# Mutating a nanobody against a Pseudoalteromonas DUF6916 protein

The target is a DUF6916 family protein from Pseudoalteromonas, possibly a single domain of it. Its binding site combines strands and loops, with acidic side chains lying among polar and hydrophobic ones.

Target sequence: MDILKREEIDSLINENLILIDPEGTQVELKVVEVESTILNGDEWDSFHVILEGTEAFHVPQGTYKFAHEKLGEIDMFMSPNSQTEYEIVVSRKRDA

Starting nanobody (VHH): EVQLVESGGGLVQAGGSLRLSCVASGITLSDYGMAWYRQPPGNERDWVATIKGSRTNYADSVKGRFTVSRDNAKNTLYLQMNSLEPEDTATYYCWDKLLQIWGQGTLVTVSS

In silico complex, binder last:
Amino acid sequence: MDILKREEIDSLINENLILIDPEGTQVELKVVEVESTILNGDEWDSFHVILEGTEAFHVPQGTYKFAHEKLGEIDMFMSPNSQTEYEIVVSRKRDA
Amino acid sequence: EVQLVESGGGLVQAGGSLRLSCVASGITLSDYGMAWYRQPPGNERDWVATIKGSRTNYADSVKGRFTVSRDNAKNTLYLQMNSLEPEDTATYYCWDKLLQIWGQGTLVTVSS
């Protein structure tokens, strides 16, 4: 697979993605923000996805499988911003 | 090339304090986001603190004892650690959330 494309995730703001860890445990994370990062420009196509969980769990940083009807399944690296907020950064160097 | 270099680790008695530094080279630190993690011996890396813009967030185990800050003029991220406990013994890493790069780590050992 594939790098997540911004147009795919933009349509999912306020929807839940399913995070699946390597042991098959599933939690829901809500997409709350999709925005270009300060790296985005002539050299880089870069955006972040902010995800919200709950106080009931905390996901350590790592690469996880994310699932949604409109995305299928995609592996992405995610890191915490707080006990309940998480961030995925997607960056891709543009072709010259 | 882009590097993050941590320093300030060492041996300290319980109840003591240390300040860790993370100096960036090859990039200018931005307000995007930086974090501190720690890896206790034989364990995984655990999130400790994040600074993103003016917001700071801490893991429950360090709230009230640790403070993350940034000095953009010195291109440096700090972690002030007070009231250290033996359970704080770990290698401490800084992490740039935008570029997703790690430093090499600095060892903190807290003796009882």
């Amino acid at each position: 697979m594939d790098i997540l494309k911004r147009e795919e995730i933009d349509s999912l703001i306020n929807e839940n993605l399913i995070l699946i860890d390597p042991e098959g445990t599933q939690v829901e994370l809500k997409v709350v923000e999709v925005e270009s990062t300060i790296l985005n420009g002539d050299e880089w196509d870069s955006f972040h996805v902010i995800l919200e969980g709950t106080e009931a769990f905390h996901v350590p940083q790592g690469t996880y499988k994310f699932a949604h009807e409109k995305l299928g399944e995609i592996d992405m690296f995610m890191s915490p911003n707080s006990q309940t907020e998480y961030e995925i950064v997607v960056s891709r160097k543009r072709d010259a | 090339e882009v590097q993050l270099v941590e320093s300030g680790g060492g041996l300290v008695q319980a109840g003591g304090s240390l300040r860790l530094s993370c100096v960036a080279s090859g990039i200018t630190l931005s307000d995007y986001g930086m974090a501190w993690y720690r890896q206790p011996p034989g364990n995984e890396r655990d999130w400790v603190a994040t600074i993103k813009g003016s917001r700071t967030n801490y893991a429950d185990s360090v709230k009230g004892r640790f403070t993350v800050s940034r000095d953009n003029a010195k291109n440096t991220l700090y972690l002030q650690m007070n009231s250290l406990e033996p359970e704080d013994t770990a290698t401490y890493y800084c992490w740039d959330k935008l570029l997703q790069i790690w430093g090499q780590g600095t060892l903190v050992t807290v003796s009882s």

All structures and binding outcomes here come from computation, and none has been measured. Numbering runs sequentially along each chain and follows no antibody scheme. Each step mutates the nanobody's parent sequence, the best design so far, which is replaced only when a variant improves on it.

1. Ser30→Glu in CDR1 is paired with Leu98→Pro in CDR3. The serine grazes target Ile38, while the leucine rests against the target loop of Thr37, Ile38 and Leu39. The variant is predicted to bind far worse. No reliable binding arrangement emerges, and either the added charge or the proline could be responsible.

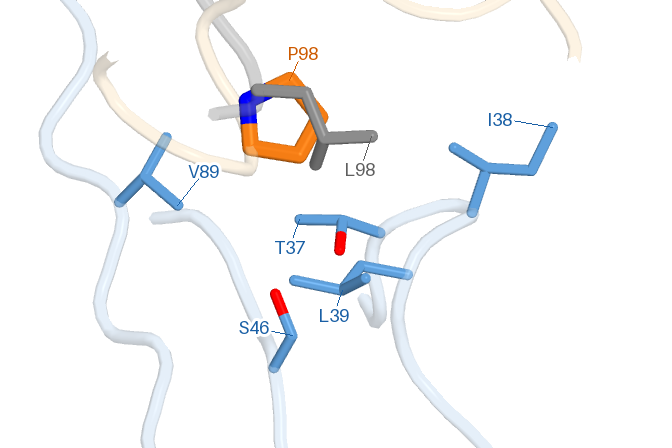
Leu98→Pro is shown with target Thr37, Ile38 and Leu39, with the old side chain in gray, the new one in orange and target residues in blue. The close-ups each come from a single predicted structure, whose polar contacts are dashed; a bond that most other predictions lack is treated as absent in the text.

2. Leu98→Pro is made alone, replacing the side chain that meets target Thr37, Ile38 and Leu39. Predicted binding is again far worse, and the nanobody cannot be placed with confidence. Proline is thus sufficient for the loss, probably because it lacks leucine's reach and constrains the CDR3 backbone.

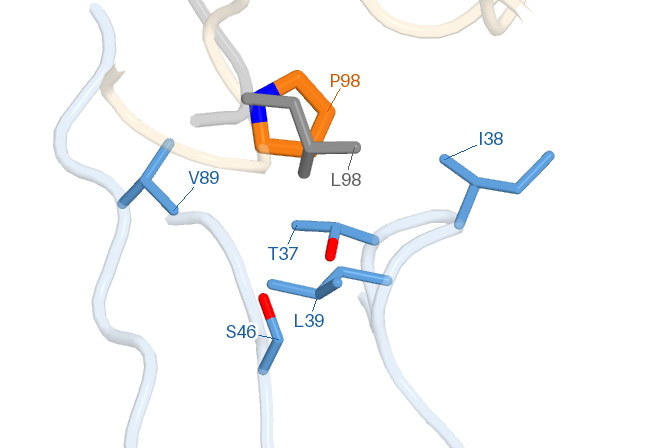
Leu98→Pro is shown beside target Thr37, Ile38, Leu39, Ser46 and Val89.

3. Ser30→Asn accompanies Lys52→Arg in CDR2. The serine lightly touches target Ile38, and the lysine forms a salt bridge with target Glu87. This pair is predicted to bind worse. Asn30 keeps the light contact, while Arg52 brushes target residues including His48, Glu85 and Glu87 without forming a bridge. Arginine's broader charged group may fit poorly here, although the two mutations are not separated.

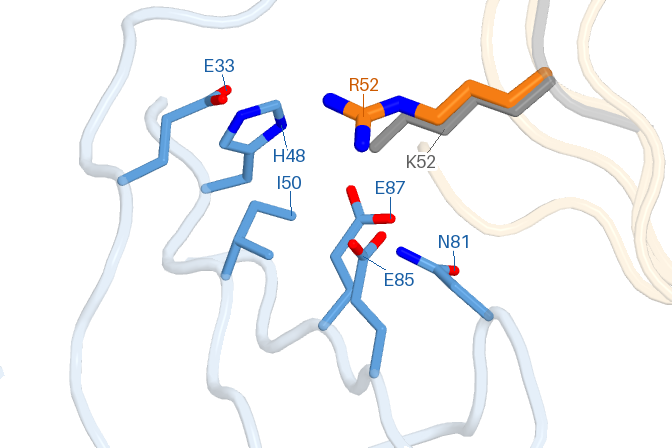
Lys52→Arg is shown among target Glu33, His48, Ile50, Asn81, Glu85 and Glu87.

4. Lys52→Thr puts a short, neutral residue in place of the partner of target Glu87. The variant is predicted to bind far worse. Thr52 makes no lasting contact, and nanobody Lys97 takes up a salt bridge to Glu87 while losing its hydrogen bond to the target Pro80 backbone. Position 52 appears to need lysine's reach and charge, for which a bridge from elsewhere does not compensate.

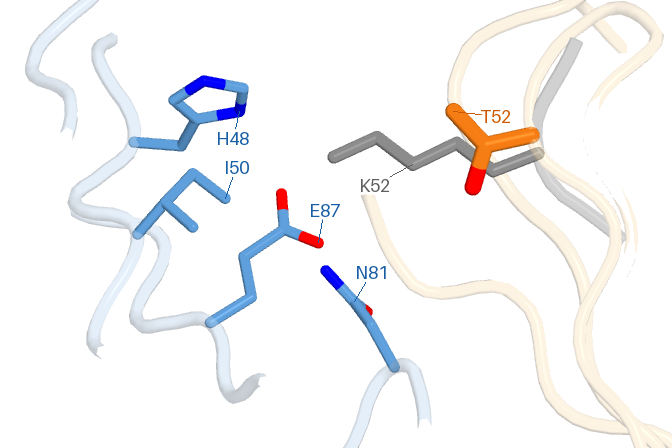
Lys52→Thr is shown with target His48, Ile50, Asn81 and Glu87.

5. Arg55→Gly removes the CDR2 side chain that forms a salt bridge with target Glu85. Binding is predicted to be worse. Glycine has no stable contact with the target, so the missing charge pair is the likely cause, perhaps along with a more flexible loop.

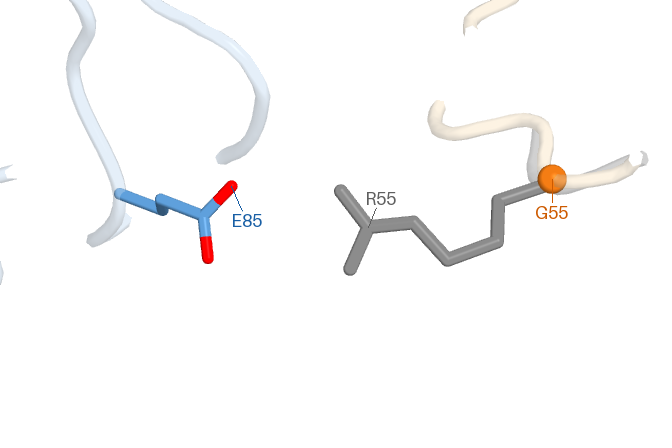
Arg55→Gly is shown opposite target Glu85.

6. Arg55→Tyr is combined with Trp95→Gly in CDR3. The arginine pairs with target Glu85, and the tryptophan lies against target Phe77. The combination is predicted to bind far worse and yields no dependable model of the complex. Giving up both a charge pair and an aromatic contact plausibly explains this, but the share of each is unknown.

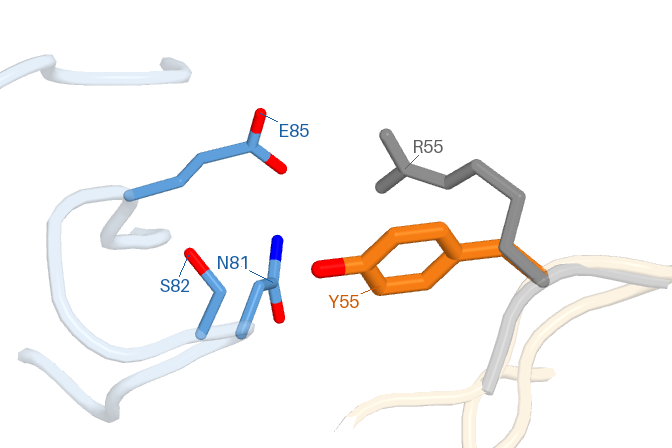
Arg55→Tyr is overlaid on the parent's pose near target Asn81, Ser82 and Glu85.

7. Leu98→Phe brings an aromatic ring to the position touching target Thr37, Ile38 and Leu39. The nanobody is predicted to bind far worse. Phe98 retains only the Leu39 contact, and nanobody Lys97 gains a salt bridge to target Glu87. Since both side chains are hydrophobic, the target loop seems to discriminate by shape.

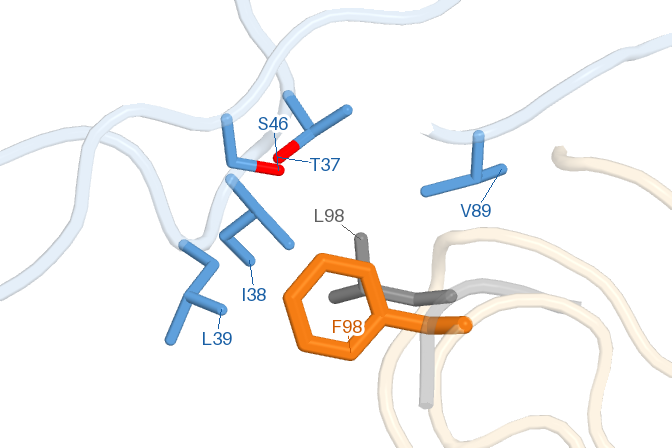
Leu98→Phe is shown beside target Thr37, Ile38 and Leu39.

8. Leu98→Gln offers the same three target residues a polar side chain of roughly leucine's size. Predicted binding is far worse, with no well-defined docking. An amide is probably a poor partner for the nonpolar surfaces of target Ile38 and Leu39.

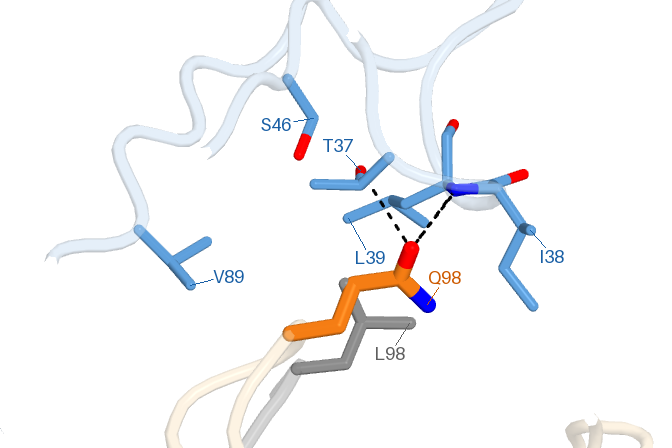
Leu98→Gln is shown with target Thr37, Ile38, Leu39 and Val89.

9. Tyr32→Asn changes a CDR1 residue that lies against target Thr37, His48, Glu87 and Val89 and hydrogen-bonds to His48 and Glu87. The variant is predicted to bind worse. Asn32 only skims target Ile38. This short, neutral residue apparently offers little in exchange for the lost contacts, though one replacement cannot establish that tyrosine is required.

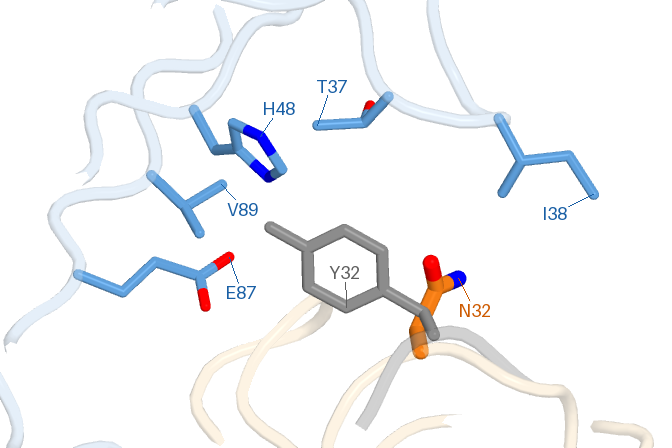
Tyr32→Asn is shown with target Thr37, Ile38, His48, Glu87 and Val89.

10. Trp95→Arg and Leu98→Tyr alter, respectively, the CDR3 contacts with target Phe77 and with the target loop from Thr37 to Leu39. Together they are predicted to make binding far worse. The complex is too uncertain for contacts to be read, and either a charge beside Phe77 or a bulky ring beside the loop could be unfavorable.

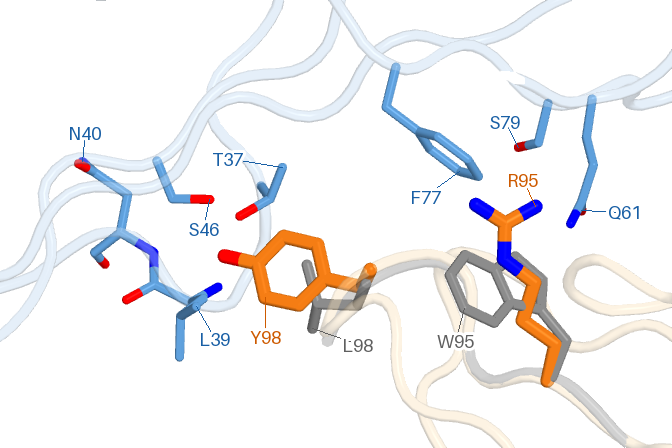
Trp95→Arg and Leu98→Tyr are overlaid on the parent's pose near target Thr37, Leu39, Gln61 and Phe77.

11. Leu98→Tyr alone replaces the leucine against target Thr37, Ile38 and Leu39. It too is predicted to bind far worse. Tyr98 keeps those contacts and adds target Val89, while nanobody Tyr32 loses its packing against target Glu87. The contacts hardly explain so large a loss, although the phenylalanine result also suggests that a ring fits badly here.

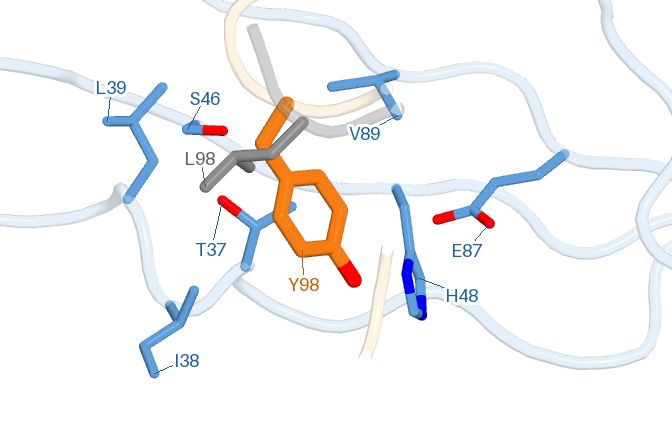
Leu98→Tyr is shown with target Thr37, Ile38, Leu39, Glu87 and Val89.

12. Asp31→Thr and Tyr32→Arg change neighbors in CDR1. The aspartate has no persistent target contact, whereas the tyrosine engages target Thr37, His48, Glu87 and Val89. The variant is predicted to bind better and becomes the parent sequence. Thr31 stays clear of the target and Arg32 merely grazes its Ile38, so direct contacts do not explain the gain. A more positive CDR1 may suit this acidic target, but neither mutation can be credited alone.

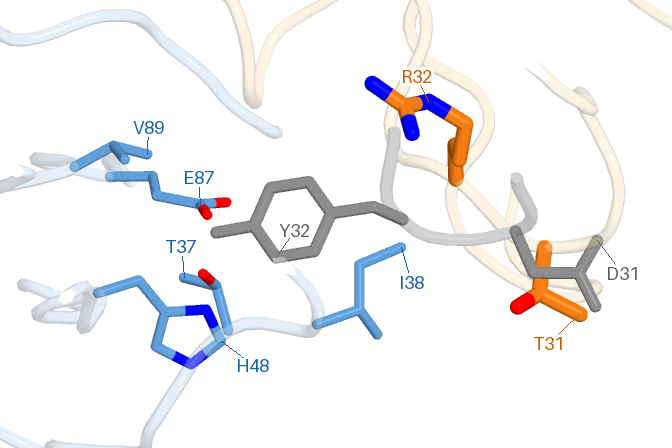
Asp31→Thr and Tyr32→Arg are shown with target Thr37, Ile38, His48, Glu87 and Val89.

13. Tyr58→Val in CDR2 and Leu99→Ala in CDR3 shorten side chains that lightly touch target Gln83 and Leu39, respectively. Predicted binding is worse than for the new parent. Both contacts fade, and nanobody Asn57 loses a hydrogen bond to the target Asn81 backbone. One or both of these peripheral residues may help position their neighbors.

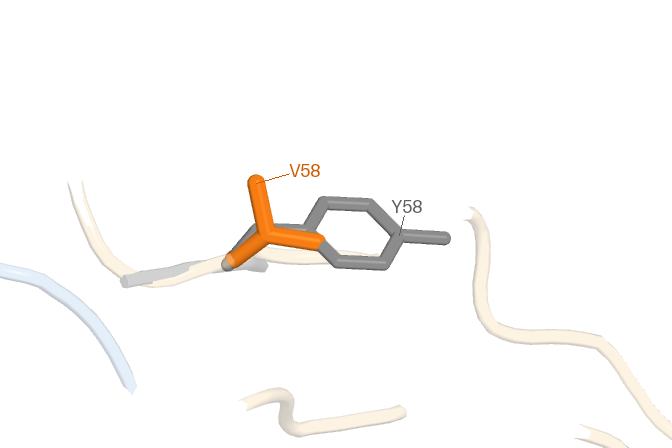
Tyr58→Val is shown with no target residue near enough to draw.

14. Trp95→Ser replaces the large ring that, in this parent, rests on target Phe77 and Ser79. The variant is predicted to bind far worse. Ser95 holds no steady contact, and nanobody Lys97 no longer lies against target Glu87. Tryptophan's broad surface appears important, consistent with the losses in both double mutants that removed it.

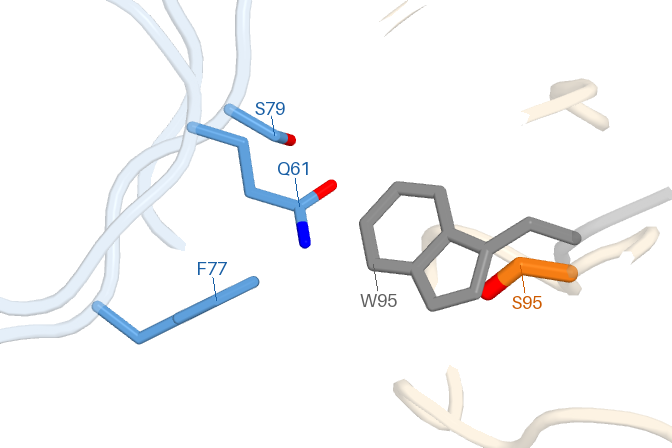
Trp95→Ser is shown with target Gln61, Phe77 and Ser79.

15. Lys97→Phe changes a CDR3 residue that leans on target Glu87 and hydrogen-bonds to target Ser79, Asn81 and the Pro80 backbone. Binding is predicted to be worse. Phe97 packs against the same residues, but contacts shift around it. Nanobody Tyr37 trades its hydrogen bond with target Gln61 for one to the Pro80 backbone, nanobody Thr50 replaces Asn57 in bonding to the Asn81 backbone, and the bridge from Arg55 to target Glu85 breaks. The rigid ring may fit only at its neighbors' expense.

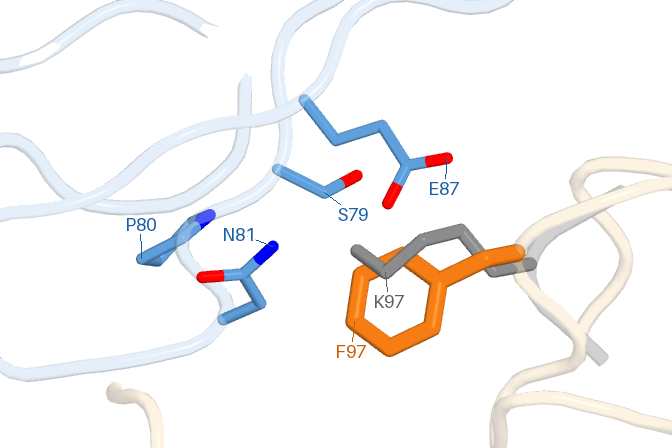
Lys97→Phe is shown with target Ser79, Pro80, Asn81 and Glu87.

16. Thr56→Ile alters a CDR2 residue with no sustained target contact. The variant is predicted to bind better, and the mutation is carried forward. Ile56 also stays off the target, but nanobody Thr50 gains a hydrogen bond to the target Pro80 backbone. The benefit is probably indirect, perhaps through a small adjustment of CDR2.

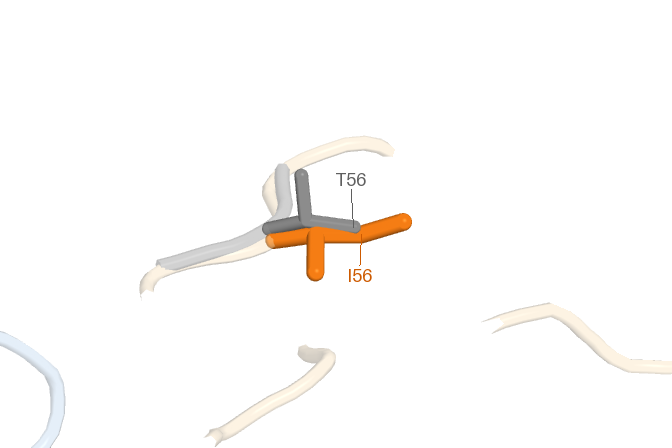
Thr56→Ile is shown without target residues, as none lies close enough.

17. Lys97→Ile places a branched hydrocarbon where lysine touches target Glu87 and hydrogen-bonds to target Ser79, Pro80 and Asn81. Predicted binding is better, making this the parent sequence. Ile97 keeps only the packing against Glu87, and nanobody Asn57 loses its bond to the Asn81 backbone. The contacts alone do not account for the gain. Lysine's hydrogen bonds may not repay the cost of burying its charge, a cost isoleucine avoids without phenylalanine's bulk.

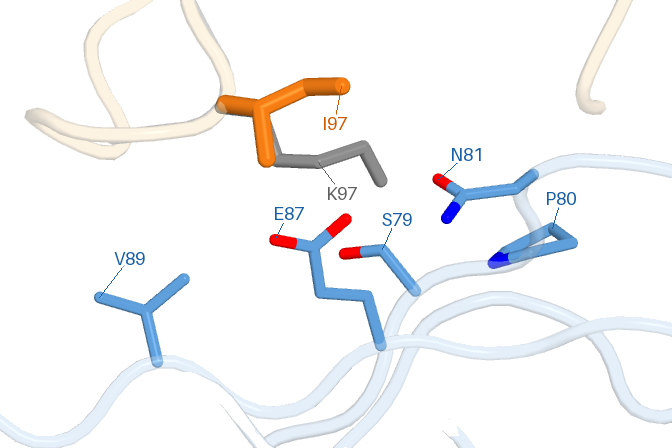
Lys97→Ile is shown with target Ser79, Pro80, Asn81, Glu87 and Val89.

18. Thr50→Leu enlarges a CDR2 residue that sits against target Asn81. The variant is predicted to bind worse. Leu50 still meets Asn81, nanobody Asn57 regains its bond to that residue's backbone, and Trp95 reaches target Gln61, but framework Trp47 loses contact with target His58. The larger, nonpolar side chain may shift how the nanobody sits on this polar loop.

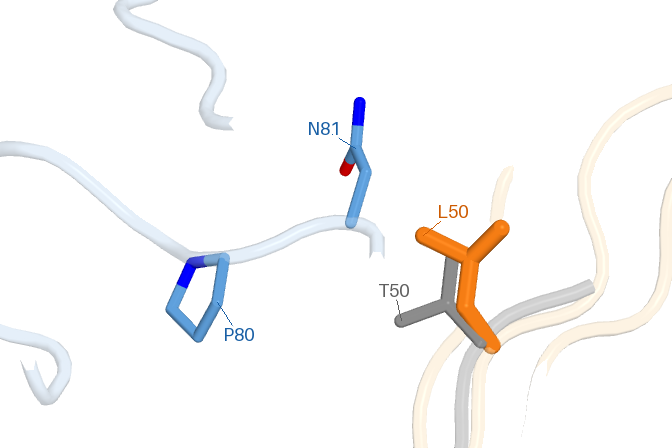
Thr50→Leu is shown beside target Pro80 and Asn81.

The best design is that of step 17, carrying Asp31→Thr, Tyr32→Arg, Thr56→Ile and Lys97→Ile. It is predicted to bind far better than the starting nanobody, and its interface is modelled with confidence.

Final sequence: EVQLVESGGGLVQAGGSLRLSCVASGITLSTRGMAWYRQPPGNERDWVATIKGSRINYADSVKGRFTVSRDNAKNTLYLQMNSLEPEDTATYYCWDILLQIWGQGTLVTVSS

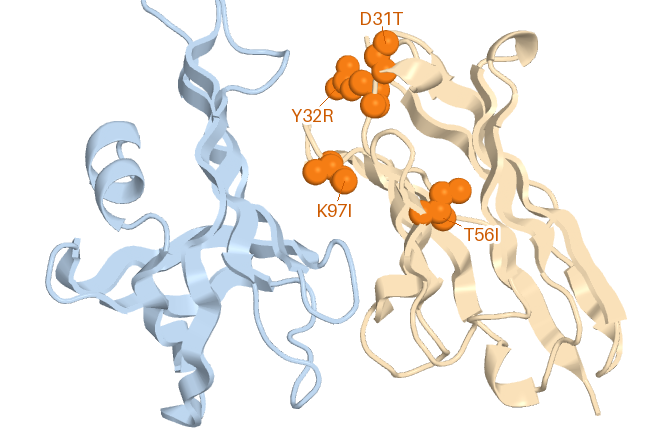
The final complex is shown with the target in pale blue, the nanobody in pale orange and the side chains that differ from the start as orange spheres.

The predictions favor a binder with two hydrophobic anchors in CDR3: Leu98 against target Thr37, Ile38 and Leu39, and Trp95 against target Phe77. They also favor two positive charges in CDR2, Lys52 for target Glu87 and Arg55 for target Glu85. Framework residues, untested here, extend the modelled interface, with Tyr37 and Trp102 on target Gln61 and Trp47 on target His58 and Pro80 to Ser82.

Around these anchors, the predictions prefer isoleucine to lysine or phenylalanine at nanobody position 97, and threonine to leucine at 50. They also favor Ile56 and the Thr31 and Arg32 pair, despite little direct contact. They argue against a proline, amide or aromatic ring at 98, a small residue at 95, loss of either salt bridge, and shortening 58 and 99 together. For this target, suitable shape and charge appear to matter more to predicted binding than additional contacts.